This site on an ABC transporter substrate-binding protein from Gammaproteobacteria poses a mixed chemical problem. Aromatic and aliphatic side chains are spread over helix, strand and loop, with acidic groups alongside, so a binder has to cover greasy surface while accommodating charge. All structures and binding effects here are computed predictions, not experimental measurements.

The target sequence: SDLLLMTTLIDPRHMLVLGPNCLFQEVLDEYGIVNAWQGETNFWGSTAVSIDRLAMYKEADVICFDHGNSTDMNALMATPLWQAMPFVRAGRFHR

The starting design, a 63-residue minibinder that meets it with two helices: SKLEKAIELLQKQAKSLKEVLAGLEKALKENGGSGEEEFEIKKKFKADMAEKNRKKAKEVKAQ

Predicted structure:
Amino acid sequence: SDLLLMTTLIDPRHMLVLGPNCLFQEVLDEYGIVNAWQGETNFWGSTAVSIDRLAMYKEADVICFDHGNSTDMNALMATPLWQAMPFVRAGRFHR
Amino acid sequence: SKLEKAIELLQKQAKSLKEVLAGLEKALKENGGSGEEEFEIKKKFKADMAEKNRKKAKEVKAQ
Repeated sequence: SDLLLMTTLIDPRHMLVLGPNCLFQEVLDEYGIVNAWQGETNFWGSTAVSIDRLAMYKEADVICFDHGNSTDMNALMATPLWQAMPFVRAGRFHR
Repeated sequence: SKLEKAIELLQKQAKSLKEVLAGLEKALKENGGSGEEEFEIKKKFKADMAEKNRKKAKEVKAQ
């Protein structure tokens, strides 16, 4: 099945990930897409994780809500660490 | 594909969410109240936005 992790960069080392109680879950549900984050979240459906934890998502597509103009995200994407991420190497990262 | 269409819609909704949340914060500041009243306002807002997002997703998918 289709598996999607929804993220946004909050600092050079941390992402906010969105779980099933976030405002965007209704889109995933309509399209039959499974949310890759099933852990605990705050009221708005998010939680912070370190970027190295993203390496565990080997079969998920990953979306980043940064609208293409984040200096921190651009710097992160240029690093060897990011370029080695399984979802990046598989062509499953979406910005 | 369905994934690509969903991602496009998510990106659009994420762009507008920042403005909507700023409006919610302003309304809470202007209408003040107890923490219970603010929580109920946020809860209703979240439910209303989730339903709006659901309706929009159905509309876009049907096109």

## Candidate 1: L9V, L10E, Q13E

Checked in silico, L9V with L10E and Q13E looks like a severe downgrade. In the starting design, binder L10 nestles among target M6, F24, V27, L28 and F65, while L9 meets target V27 and Q13 target F24. The variant has no reliable pose, but putting a carboxylate in that hydrophobic pocket is the likeliest problem.

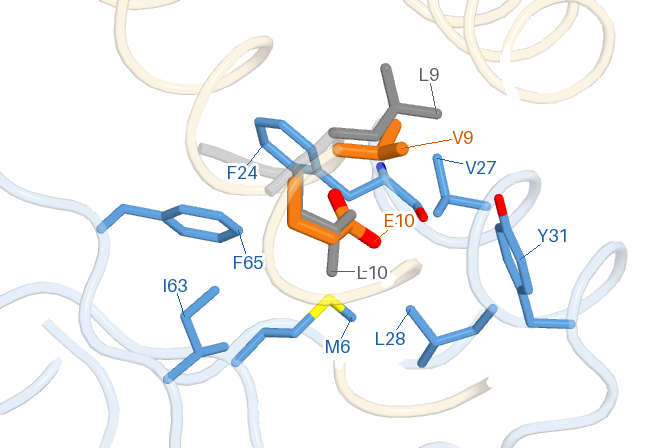
L10E and L9V near target F24, V27 and F65, with old side chains gray, new ones orange and target residues blue. These views use one predicted model apiece and draw its polar contacts as dashes; the text counts only contacts that most of the models share.

## Candidate 2: K5I, L9F, R54F

The K5I, L9F, R54F variant is one to drop, predicted to bind far worse. The original side chains rest on target Y31, V27 and E26, respectively. With no trustworthy pose, we can only suspect that the phenylalanines crowd the target helix or make poor neighbours for its acids.

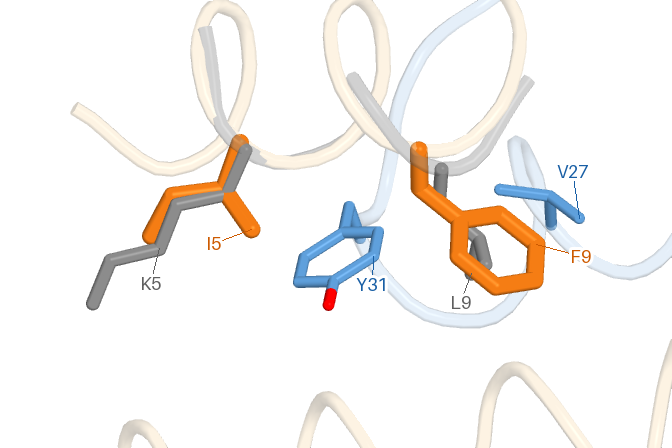
L9F and K5I with target V27 and Y31.

## Candidate 3: K2D, A50I

With K2D and A50I applied, predicted binding is enhanced, and this becomes the working design. Binder position 2 gives up a salt bridge to target D2 and a hydrogen bond to the target Y31 backbone, and now lies against that tyrosine. Isoleucine reaches target L23 and E26, which alanine only grazed, and binder Q11 gains a hydrogen bond to the target R95 backbone. Better packing may outweigh the lost ion pair, though neither substitution is isolated.

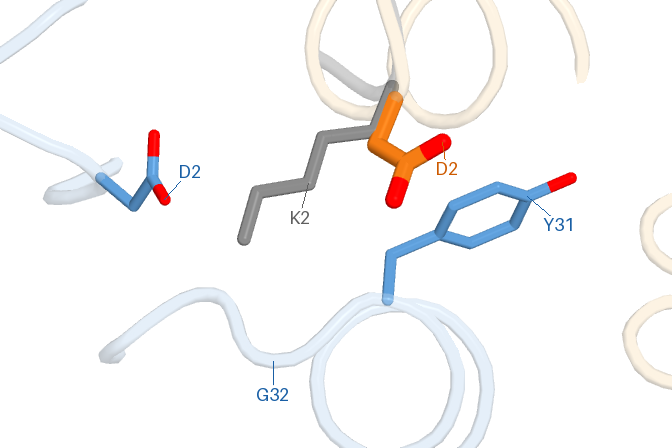
K2D with target D2, Y31 and G32.

## Candidate 4: L10A, I50Y

In silico, the L10A, I50Y variant's affinity declines sharply relative to the working design, and no dependable pose emerges. Alanine would leave the pocket around target F24 and F65 underfilled, while tyrosine may be too bulky beside target L23 and E26.

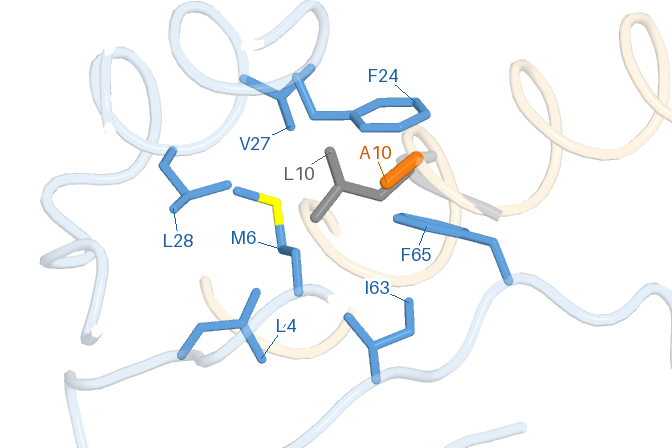
L10A among target M6, F24, V27, L28 and F65.

## Candidate 5: A6M, K46R, K58D

Checked computationally, A6M with K46R and K58D looks like a downgrade. Methionine adds contact with target I33, but binder L3 loses target I33 and D61. Arginine keeps lysine's hydrogen bonds to the target N21 and F43 backbones and adds another to N21, yet leaves target W44. Aspartate puts negative charge near target E30, where lysine used to lie, so repulsion plausibly contributes.

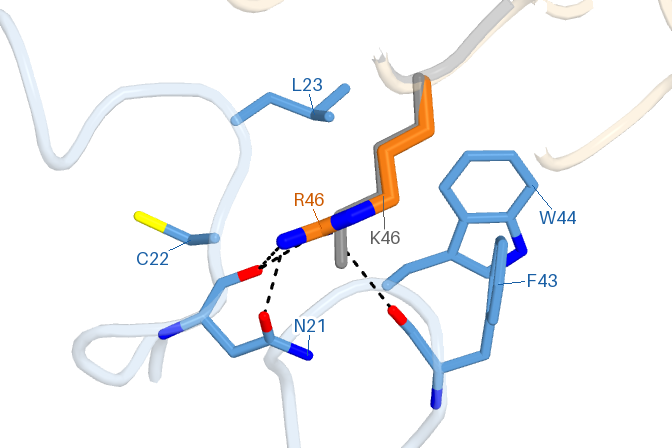
K46R with target N21, L23, F43 and W44.

## Candidate 6: A14G, L17Q, M49R

The A14G, L17Q, M49R variant is dropped, with much weaker binding predicted. Where methionine only brushed target L23, arginine forms a salt bridge with target D29 and a hydrogen bond to the target P20 backbone. Glutamine stays on target F24, but glycine nearly lets go of target F65. The pose shifts, and binder K42 and F45 leave target W44. The new polar contacts apparently cannot pay for that rearrangement.

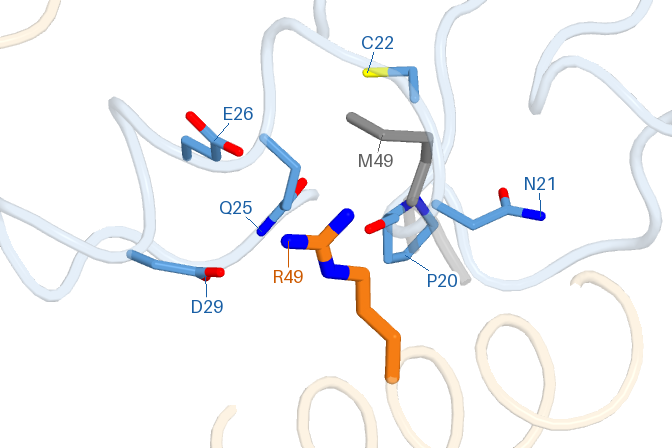
M49R near target P20, Q25 and D29, with the old binder laid onto the new pose.

## Candidate 7: I50V, A57R

With I50V and A57R applied, modelled binding is greatly reduced. Valine scarcely reaches target L23 and E26. Arginine trades alanine's close fit against target V27 and E30 for salt bridges to target E26 and E30, while binder K61 loses its hydrogen bond to the target E30 backbone and its contact with target Y31. A long side chain here may wedge the helices apart despite complementary charges.

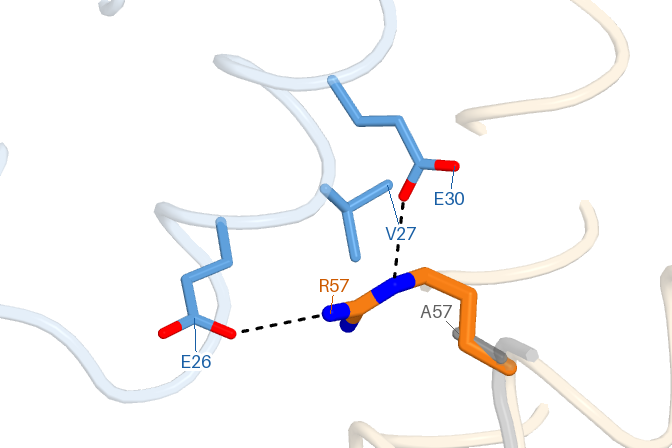
A57R near target E26, V27 and E30, with the old binder laid onto the new pose.

## Candidate 8: Q11R, Q13L, K42M

In silico, the Q11R, Q13L, K42M variant's affinity improves over the working design, and all three are carried forward. Arginine keeps the hydrogen bond to the target R95 backbone but leaves target I63. Leucine takes over the contact with target F24, and methionine those with target F43 and W44. Their partners are unchanged, so the gain may come from offering those rings less polar side chains that are cheaper to desolvate.

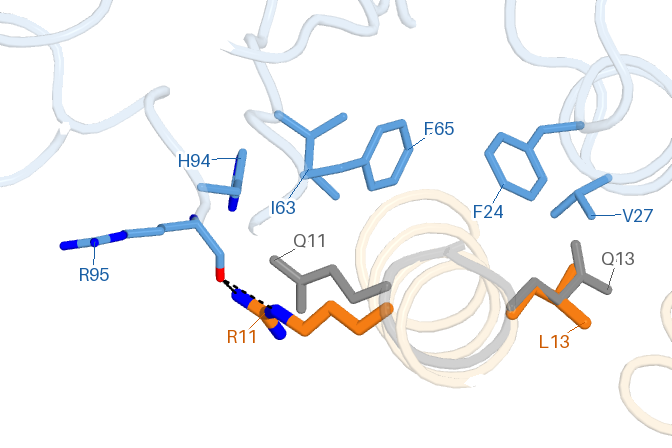
Q11R and Q13L with target F24, I63, F65 and R95.

## Candidate 9: L9Y, R11A

Checked in silico, L9Y with R11A looks like a step down. Tyrosine still meets target V27, but alanine forfeits the hydrogen bond to target R95 and only skims target F65. Binder I50 also loses target L23, and binder K58 its salt bridge with target E30. These losses seem to outweigh new packing by binder I7 and L17.

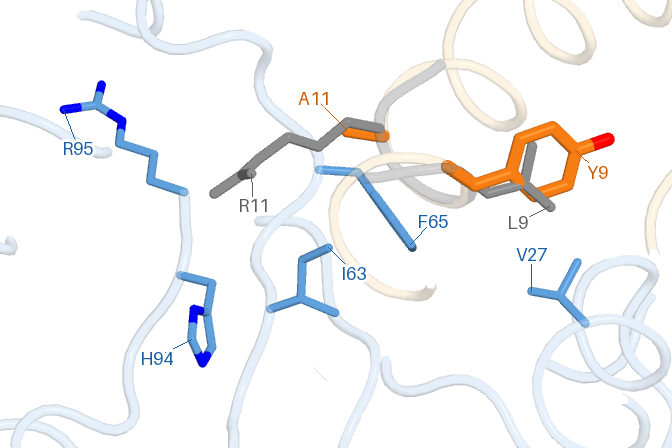
R11A and L9Y with target V27, F65 and R95.

## Candidate 10: K5Q, S16E

The K5Q, S16E variant is a keeper, predicted to bind better, and becomes the working design. Glutamine lies on target Y31 as lysine did, position 16 has no persistent target contact either way, and binder L17 picks up target L23. The contacts explain little, although glutamate generally favors a helix more than serine does.

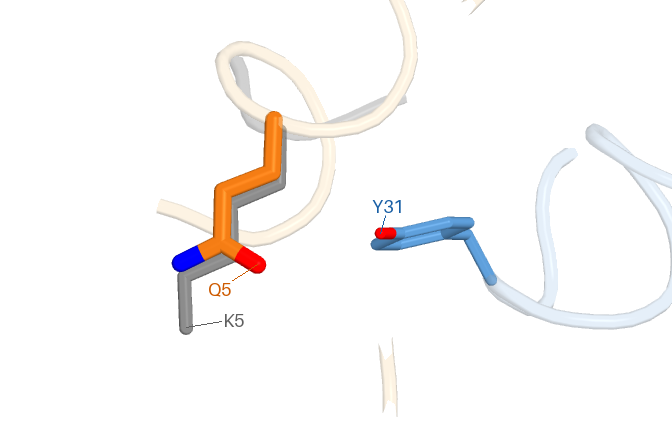
K5Q beside target Y31.

## Candidate 11: D2G, L9V, K18I

With D2G, L9V and K18I applied, binding is expected to be maintained, and the working design stands. Glycine largely gives up target Y31, valine holds target V27, and isoleucine settles against target H67, which lysine hardly reached. Tolerance of L9V here points toward the glutamates as the trouble in candidate 1.

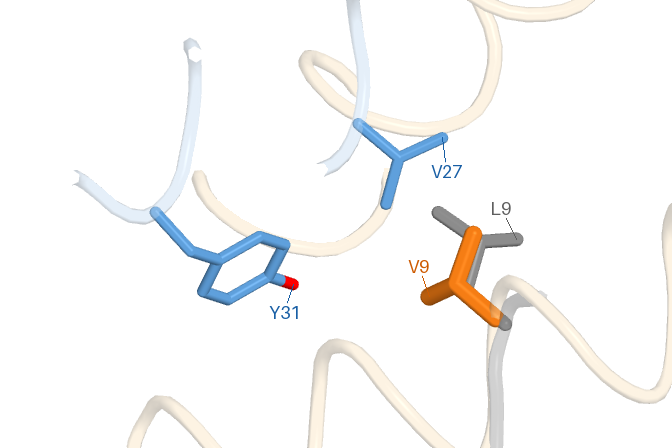
L9V with target V27 and Y31.

## Candidate 12: A6G, F39L, N53F

The A6G, F39L, N53F variant shows no predicted gain or loss and is not adopted. Glycine loosens the contact with target Y31, and leucine that with target F43. Phenylalanine replaces asparagine's hydrogen bond to the target L23 backbone with packing against target L23 and F24, which may compensate.

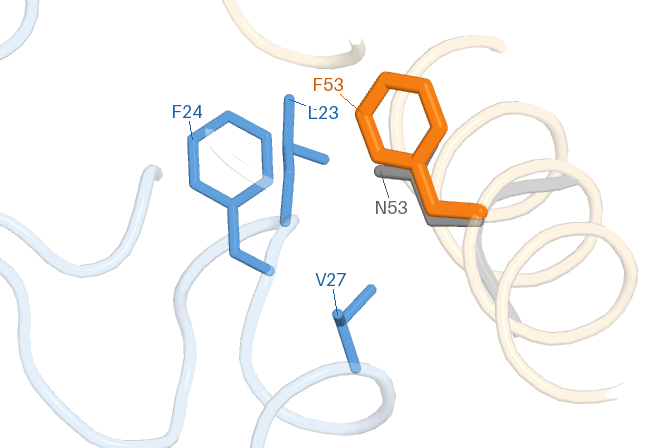
N53F with target L23, F24 and V27.

## Candidate 13: F39G, N53A

Checked computationally, F39G with N53A looks like a major downgrade. Glycine abandons target F43, alanine loses the hydrogen bond to target L23 with little packing in return, and binder L24 comes off target W44. Both positions accepted sizeable replacements in candidate 12, so lost bulk is a plausible cause, perhaps compounded by glycine loosening the helix.

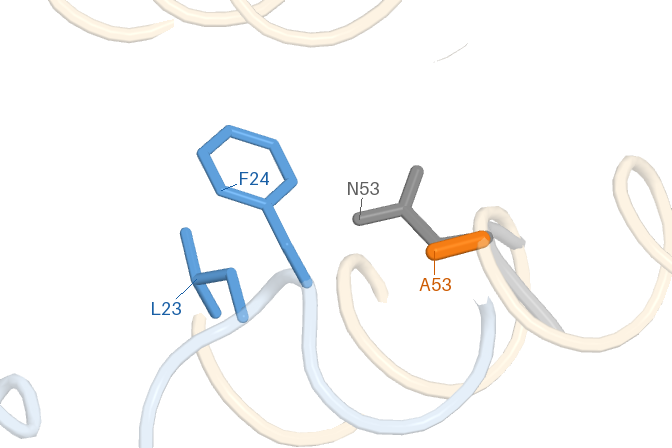
N53A with target L23 and F24.

## Candidate 14: A6M, L10W, K46L

The A6M, L10W, K46L variant is discarded, with far poorer computed binding and no credible pose. Tryptophan probably overfills the pocket that leucine occupied, and leucine at 46 cannot donate lysine's hydrogen bonds to target N21 and F43. Methionine also adds bulk near target Y31, so the blame cannot be apportioned.

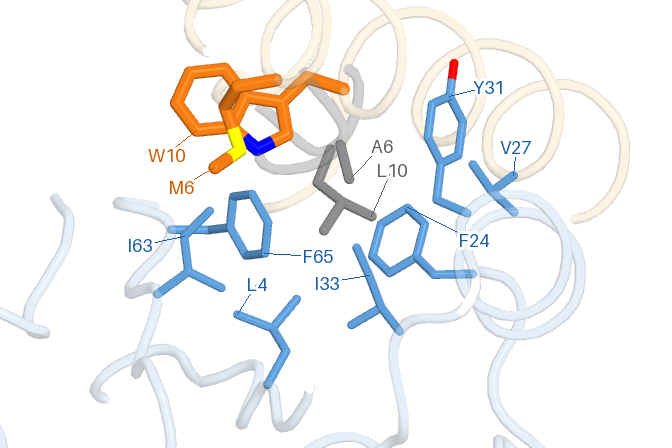
L10W and A6M with target F24, V27, Y31, I33 and F65.

## Candidate 15: L13Y, A57N

With L13Y and A57N applied, predicted binding falls steeply, and the binder cannot be placed with confidence. Leucine had covered target F24, and alanine had tucked against target V27 and E30. Both replacements are larger and more polar. Together with candidate 7, this suggests there is little room at position 57.

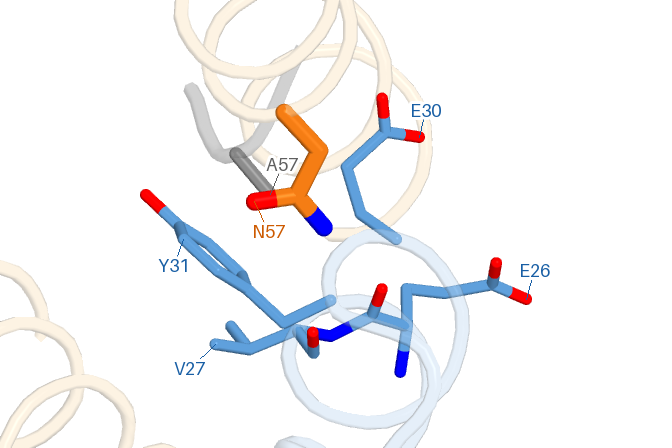
A57N near target E26, V27, E30 and Y31, with the variant laid onto the earlier design's pose.

## Candidate 16: D2S, F39L, I50V

In silico, the D2S, F39L, I50V variant's affinity is on par with the working design, which is retained. Serine mostly releases target Y31 and leucine loses target F43, while valine preserves the contact with target L23. Tolerance of I50V makes A57R the likelier culprit in candidate 7.

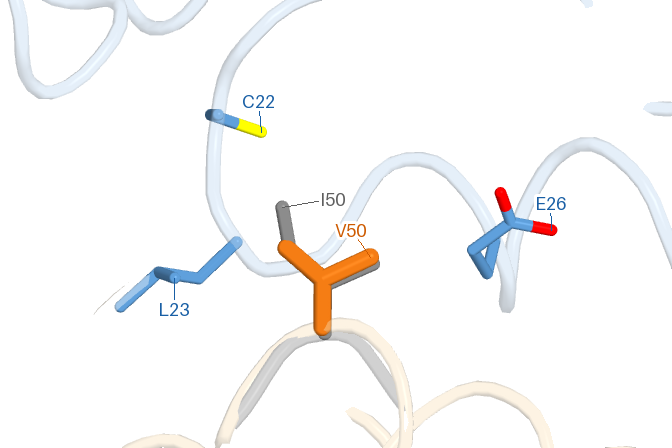
I50V with target C22, L23 and E26.

## The resulting design

The best design is candidate 10, carrying K2D, K5Q, Q11R, Q13L, S16E, K42M and A50I. It is predicted to bind far better than the start, through a confidently modelled interface.

Its sequence: SDLEQAIELLRKLAKELKEVLAGLEKALKENGGSGEEEFEIMKKFKADMIEKNRKKAKEVKAQ

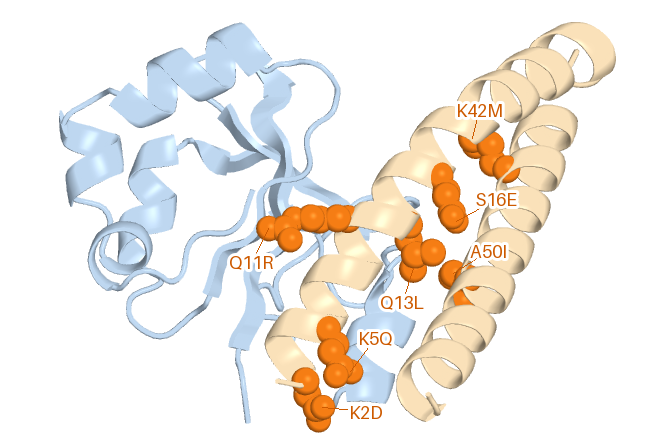
The final complex, with the target pale blue, the binder pale orange and side chains that differ from the start as orange spheres.

## What this target wants

On the binder's first helix, the predictions favor leucine at 10 in the pocket formed by target M6, F24, V27, L28 and F65. Every candidate that made it charged, tiny or bulky fared far worse, though always alongside other substitutions. Around it they favor nonpolar L13 and L17 over target F24, A14 against target F65, and a hydrogen bond from position 11 to the target R95 backbone.

On the second helix, they favor M42 and F45 against target W44, K46 bonding to the backbone of target N21 and F43, and a branched aliphatic residue at 50 against target L23. Position 57 appears best kept small, and 58 positive beside target E30. Position 53 seems to accept either a hydrogen bond or aromatic packing, while binder position 2 is permissive.

The predictions argue against burying charge in the pocket, placing aromatics at binder position 9, facing target E30 with an acid, or stripping binder positions 39 and 53 together. They also discourage adding salt bridges at the expense of close nonpolar packing.